Interviewer: The target is a DUF1540 domain-containing protein from Eubacteriales, possibly a single domain of it: MPKLNCGVENCAYNAERCCCLGNINVDGSNNTEHTEGTCCNSFTEDSGAHNCSGVPAVDSEVDCQATNCTHNDNCKCHADSIEVVGNGACRCGETECSSFCKE

The starting nanobody, numbered sequentially along its chain, is: QVKLQESGGGLVQPGESLTLSCAVSVRVSSFKSVGWYRQAPGKQREMVASISFRGVLRYLDSVKGRFTVSRDNTKNTVKLQMNSLKPEDTAIYYCNALDFRDGRFEDYWGQGTQVTVSS

Predicted complex (target, then binder):
Amino acid sequence: MPKLNCGVENCAYNAERCCCLGNINVDGSNNTEHTEGTCCNSFTEDSGAHNCSGVPAVDSEVDCQATNCTHNDNCKCHADSIEVVGNGACRCGETECSSFCKE
Amino acid sequence: QVKLQESGGGLVQPGESLTLSCAVSVRVSSFKSVGWYRQAPGKQREMVASISFRGVLRYLDSVKGRFTVSRDNTKNTVKLQMNSLKPEDTAIYYCNALDFRDGRFEDYWGQGTQVTVSS
């Protein structure tokens, strides 16, 4: 499970740059060119009610649809660590995995 | 519906300049990225230059320092300034926009404009 550093501080699941979800979904495709072709599809904009029901963890299970990423094996991320960026996003499309590396 | 329309291609001599323009039918700033690809005969299409919605610029190594991509959010246009053109820059140039909409990534493409640099 990668260590997750989440810079999307306005996400309802973000607690001190960690994620309260035990599993996140990163979207992309088999021909993603750059980090802009990825996003965190688990993003939910914080509307003043935090949705952290668990203890935030340093690592998370990451499902990833960017299948041409060097870290992707069978739609799972096997990187040692990843970063998600896009602070102030209004929708998941404004987030991205900055650790994407094209094969 | 998203439409991209390229203009400004043509035939030039080595060392000359061209400016490509792409008119976008919707707000250009809403895309995850916009930019330019090219495809020469017998070769795969390759990214030439792009601008992310956060303003990050990316360039193909062989065009760095010669090409400049820009976005005008007021006019809804994307431009590619191409200086010091070489015969190897000869290709069809395509405007591209990448969006994430309705749970998926989608690329939008223009029809292409031919750039020919005589040898």

Designer: Every structure and binding outcome here is a prediction, with no laboratory measurement behind it.

Interviewer: The first mutant is F105N, in the binder's CDR3. How does it fare?

Designer: It underperforms the starting design in silico. The binder's F105 lies against a loop surface formed by the target's D27, G28, G37, T38 and C39. With the smaller, polar asparagine, no reliable binding arrangement emerges, suggesting that this surface needs nonpolar cover. F105 stays.

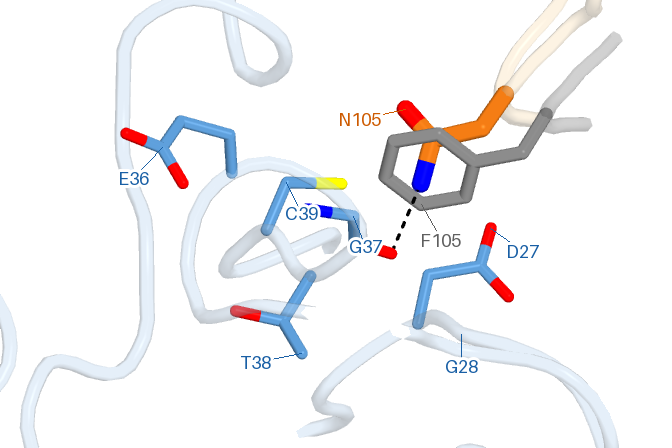
F105N beside target D27, G28 and E36 to C39, with the old side chain gray, the new one orange and the target's residues blue. Throughout, dashed lines are the polar contacts of just the one model drawn; only those that persist from model to model count as bonds in the text.

Interviewer: What about F100Y, also in CDR3?

Designer: Computed binding goes up sharply. The phenylalanine rests on the target's D27, C39, C92 and G93. Tyrosine keeps that packing and adds hydrogen bonds to D27 and N41, so its hydroxyl appears to satisfy polar groups at the edge of the ring's site. This becomes the running best.

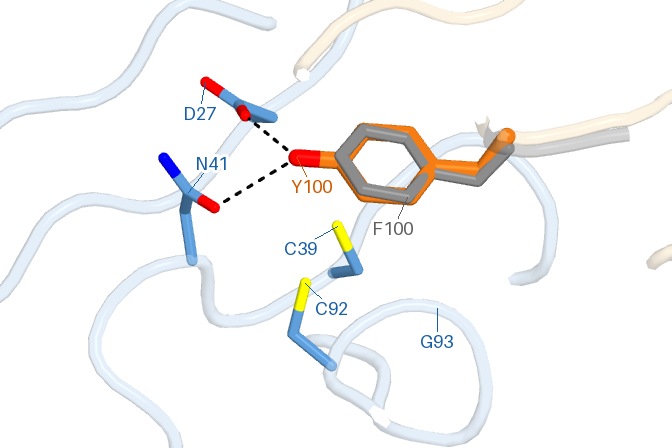
F100Y with target D27, C39, N41, C92 and G93.

Interviewer: On that background, what happens with S52R and R54N in CDR2, together with F105K?

Designer: The mutant is expected to be a far weaker binder. In the running best, S52 touches the target's E36, R54 hydrogen-bonds to the backbone of target E94, and F105 covers its loop surface. The mutant has no dependable placement. Burying a lysine at 105 could be costly, but the three changes can't be separated, and none is kept.

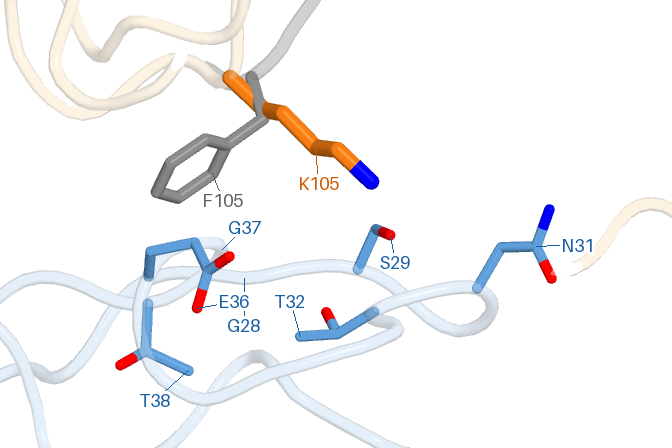
F105K near target G28, S29, N31, T32 and E36 to T38.

Interviewer: And Y100W alone?

Designer: It underperforms badly in silico, and its position on the target becomes uncertain. Tryptophan is still aromatic, but it is bulkier and lacks the hydroxyl that reaches the target's D27 and N41. The site probably suits a single ring better. Y100 stays.

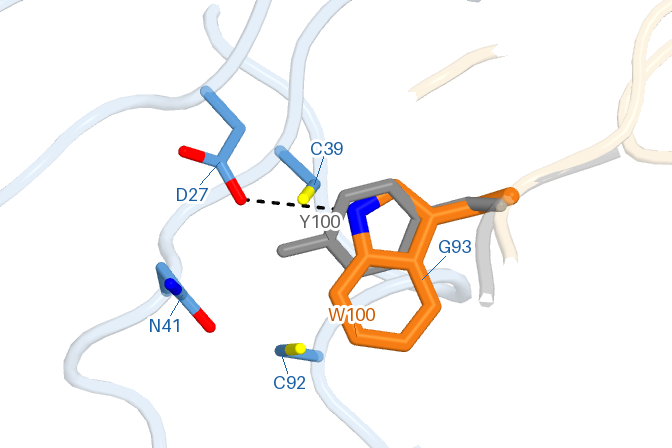
Y100W among target D27, C39, N41, C92 and G93.

Interviewer: How does the combination of R54F, R58Y and Y100F do?

Designer: Computed binding falls steeply, with no convincing complex. The binder's R58, in CDR2, packs against the target's H34 and E36, hydrogen-bonds to T35 and forms a salt bridge with E36. The mutant removes that charge, R54's charge and the hydroxyl at 100. Losing positive charges beside an acidic surface plausibly hurts, though each change's share is unknown. All are dropped.

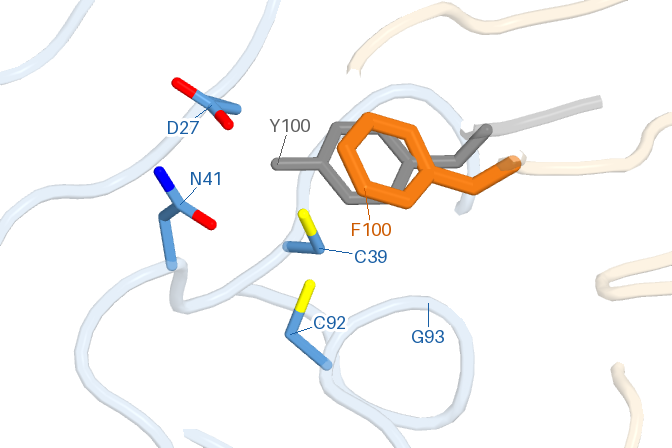
Y100F with target D27, C39, N41, C92 and G93.

Interviewer: What do F53L in CDR2, Y100R and F105K do together?

Designer: They give a much weaker predicted binder. Aromatic rings disappear from 53, which leans on the target's E94, and from both CDR3 packing positions. No trustworthy fit is found. Positive charge may look attractive against acidic loops, but flexible, charged side chains probably can't replace these rings' packing. No single change can be blamed, and the running best stands.

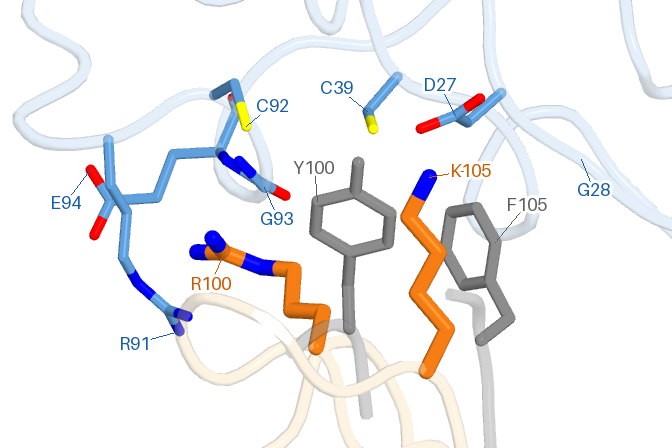
F105K and Y100R, with the mutant laid onto the earlier design's pose, near target D27, G28, C39 and R91 to E94.

Interviewer: What about F105S?

Designer: It underperforms the running best by a wide margin in silico and finds no settled position. Serine is too short to span the target surface from D27 to C39. As with asparagine, a small polar group seems a poor substitute for a hydrophobic one here. F105 remains.

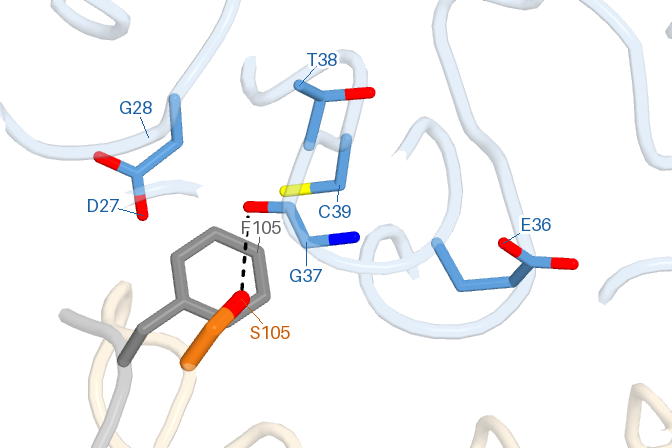
F105S beside target D27, G28 and E36 to C39.

Interviewer: And F53Y?

Designer: Computed binding goes up. Phenylalanine only packs against the target's E94. Tyrosine also touches E36 and hydrogen-bonds to the E94 backbone and to E96. Elsewhere, the binder's R54 loses its bond to the E94 backbone, and R58 loses its bond to target T35. The tyrosine's new contacts apparently outweigh those losses, and this is the new running best.

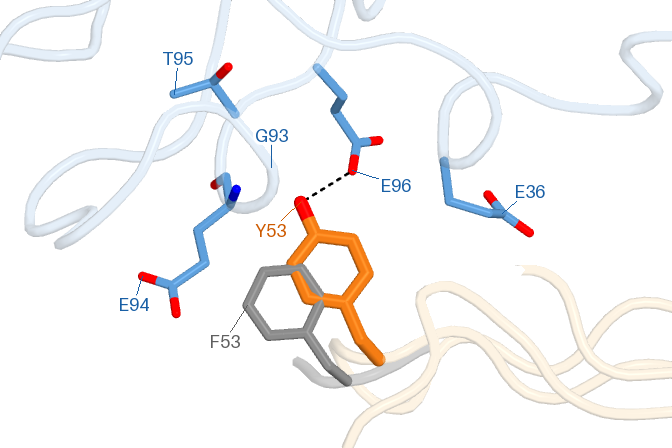
F53Y with target E36 and G93 to E96.

Interviewer: Next come F31L in CDR1, with F105I and E106R in CDR3. What is the result?

Designer: This mutant is expected to be a stronger binder. Isoleucine at 105 keeps the packing on the target's D27, G37, T38 and C39, gives up G28, and hydrogen-bonds to D27 through its own backbone. Positions 31 and 106 make no lasting target contact before or after.

The neighboring CDR3 contacts shift too. The binder's R104 gains a salt bridge with target D27, and the G103 backbone hydrogen-bonds to target N41. Y100 lets go of D27 and now packs on N41 as well. E106R may also suit the target's negative charge at a distance, but no change can take the credit alone. All three enter the running best.

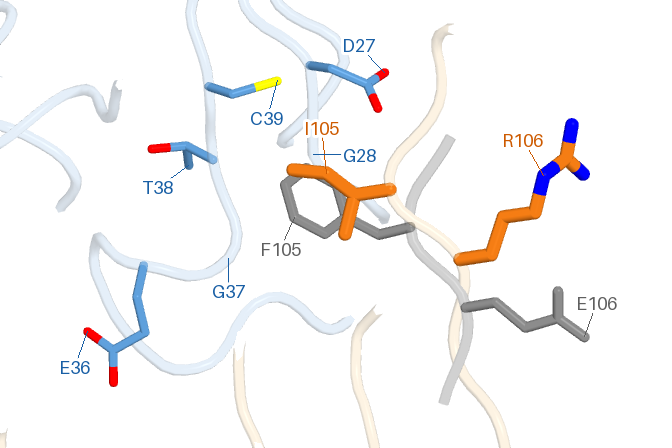
F105I and E106R near target D27, G28 and E36 to C39.

Interviewer: What does R104Y do to that design?

Designer: It underperforms in silico. The arginine both lies against the target's D27 and pairs with its charge, whereas tyrosine only grazes it. The lost salt bridge is the likely cost, so R104 stays.

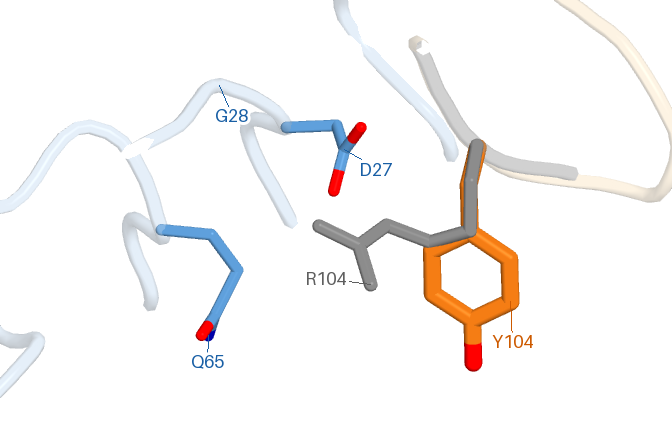
R104Y with target D27, G28 and Q65.

Interviewer: And I105L?

Designer: Computed binding is essentially unchanged. Leucine keeps the backbone hydrogen bond to the target's D27 and the packing on D27, T38 and C39, though not G37. The binder's Y100 gains a backbone hydrogen bond to target R91, while Y53 loses touch with target E36. Either branched hydrophobic side chain seems to serve, and the running best keeps isoleucine.

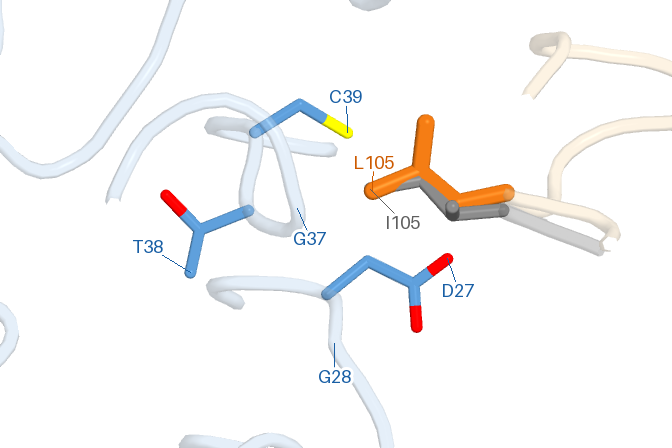
I105L against target D27, G28 and G37 to C39.

Interviewer: How does K32H, in CDR1, fare?

Designer: It is expected to be a far weaker binder. The binder's K32 packs on the target's E36 and hydrogen-bonds to the backbones of E36, T38, G93 and T95, linking two target loops. With histidine there is no credible docked structure. Being shorter, stiffer and mostly uncharged, it probably can't stand in for lysine's amino group among those backbone oxygens. K32 is retained.

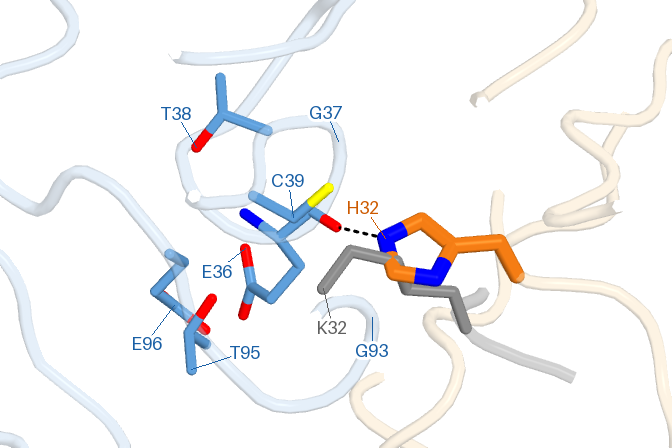
K32H with target E36 to C39, G93, T95 and E96.

Interviewer: What about I105R?

Designer: Computed binding drops a long way. Arginine keeps the backbone hydrogen bond to the target's D27, but trades isoleucine's packing for contact with G28 and S29 and a hydrogen bond to the G37 backbone. The binder's Y100 shifts too, gaining target D27 and G37 while losing N41 and C92. The new contacts seem poor compensation for uncovering T38 and C39 and disturbing the tyrosine. I105 stays.

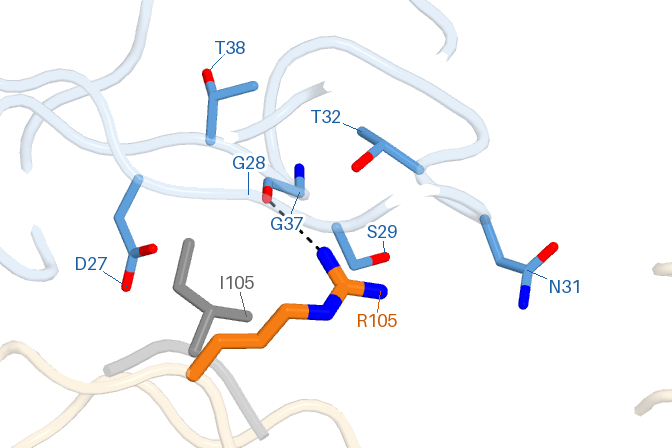
I105R near target D27 to S29, N31, T32, G37 and T38.

Interviewer: And K32G?

Designer: In silico it underperforms heavily, leaving no clear binding arrangement. Glycine has no side chain to reach the backbones of the two target loops. Together with the histidine result, this suggests that the lysine is an anchor, and it stays.

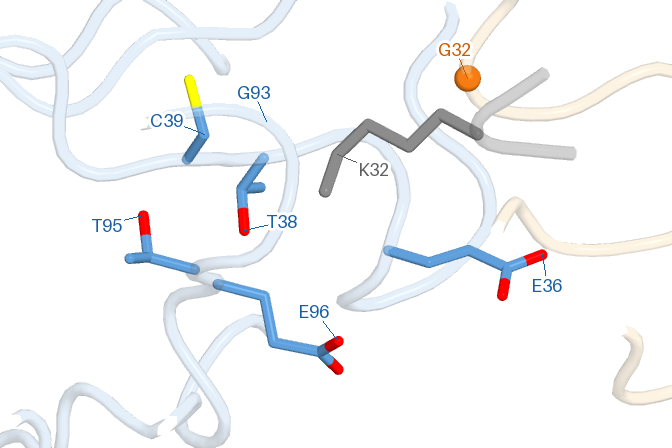
K32G with target E36, T38, C39, G93, T95 and E96.

Interviewer: What happens with R58T, G103L and I105R together?

Designer: The expected binding is much weaker, and the complex is poorly defined. Threonine can't make R58's salt bridge with the target's E36, and leucine adds bulk where the G103 backbone meets target N41. However, I105R is very damaging by itself, so this says little about the other two changes. None is carried forward.

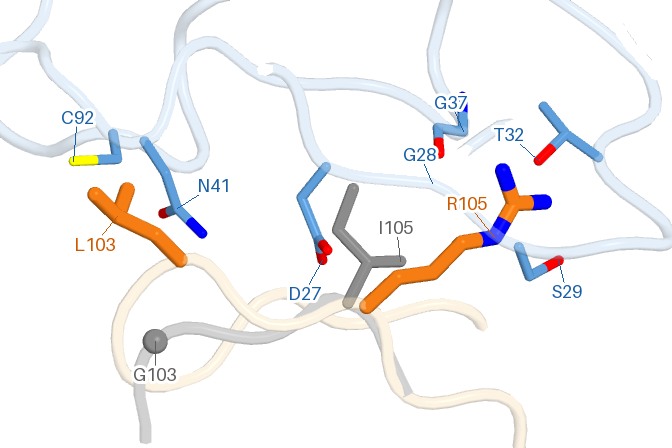
I105R and G103L, with the mutant laid onto the earlier design's pose, near target D27 to S29, T32, G37, N41 and C92.

Interviewer: How about I105S?

Designer: Computed binding goes down greatly, with no secure placement on the target. Serine could in principle still make the backbone hydrogen bond to target D27, so the likelier loss is side-chain packing over G37, T38 and C39. Isoleucine remains.

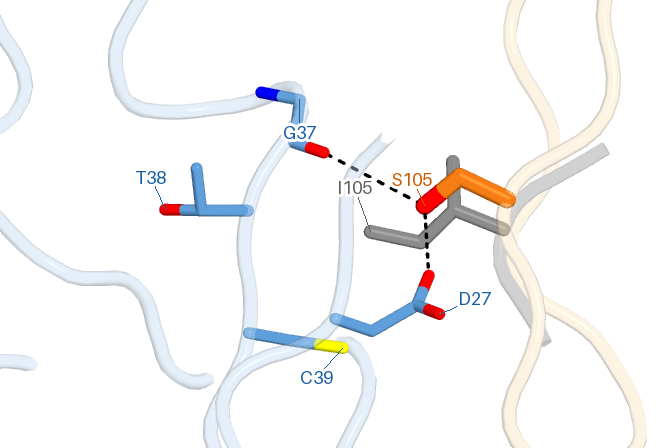
I105S beside target D27 and G37 to C39.

Interviewer: What do S52Y, Y53K and Y100S give?

Designer: A mutant that underperforms severely in silico and has no reliable fit. It puts a large ring where the small S52 meets the target's E36, and removes both tyrosines that combine packing with hydrogen bonding. Crowding or lost contacts could each explain the result, so no one change is singled out. The running best is unaltered.

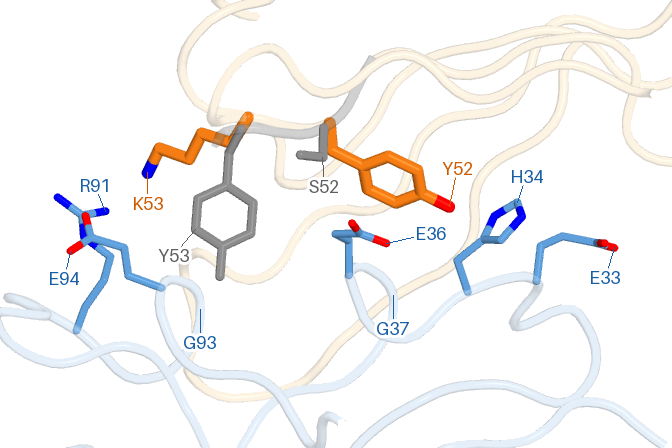
Y53K and S52Y near target E33, H34, E36, G37, R91, G93 and E94.

Interviewer: And Y100F on its own?

Designer: It is expected to be a weaker binder. Phenylalanine still packs on the target's C39, N41, C92 and G93, and gains a backbone hydrogen bond to R91, but the hydrogen bond to N41 is gone. That points to the hydroxyl, in agreement with the earlier F100Y result. Y100 stays.

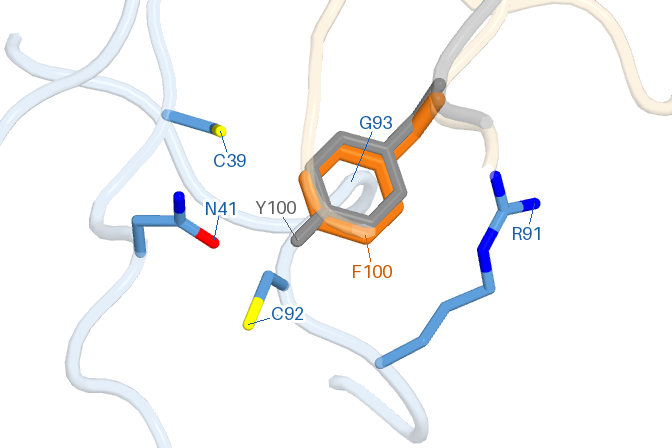
Y100F with target C39, N41 and R91 to G93.

Interviewer: Which design is the best overall?

Designer: The one carrying F31L, F53Y, F100Y, F105I and E106R. It far outperforms the starting design in silico, and its interface is modelled with confidence. Its sequence is: QVKLQESGGGLVQPGESLTLSCAVSVRVSSLKSVGWYRQAPGKQREMVASISYRGVLRYLDSVKGRFTVSRDNTKNTVKLQMNSLKPEDTAIYYCNALDYRDGRIRDYWGQGTQVTVSS

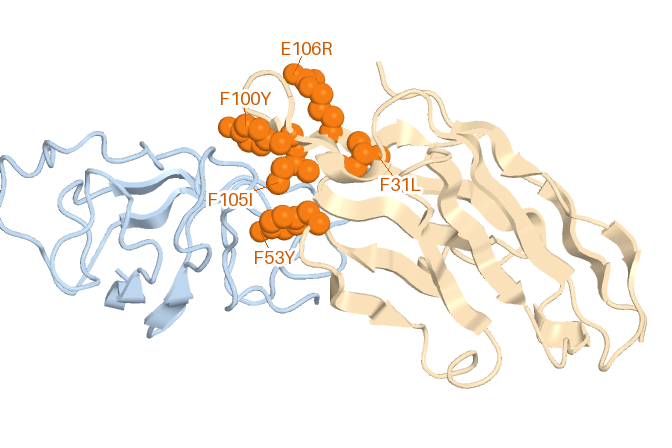
The whole final complex, with the target pale blue, the binder pale orange and the side chains that differ from the start as orange spheres.

Interviewer: So what does this target want from a binder?

Designer: It presents acidic loops with exposed backbone, and the predictions favor well-placed positive charges alongside snug packing. Keep lysine at binder position 32 to link the target loops around E36 and G93. Arginine at 104 pairs with target D27, and arginine at 58 with target E36, although 58 is never changed alone.

Tyrosine is favored over phenylalanine at binder positions 53 and 100, apparently because it both packs and hydrogen-bonds: Y53 to target E94 and E96, Y100 to target N41. Position 105 calls for a sizable hydrophobic side chain over target T38 and C39, with isoleucine and leucine about equal. The binder's M47, S52 and G103 make supporting contacts whose individual worth is untested.

The predictions argue against small polar or charged side chains at 105, tryptophan at 100, histidine or glycine at 32, and tyrosine at 104. Even on this acidic target, a positive charge appears costly where it displaces hydrophobic packing.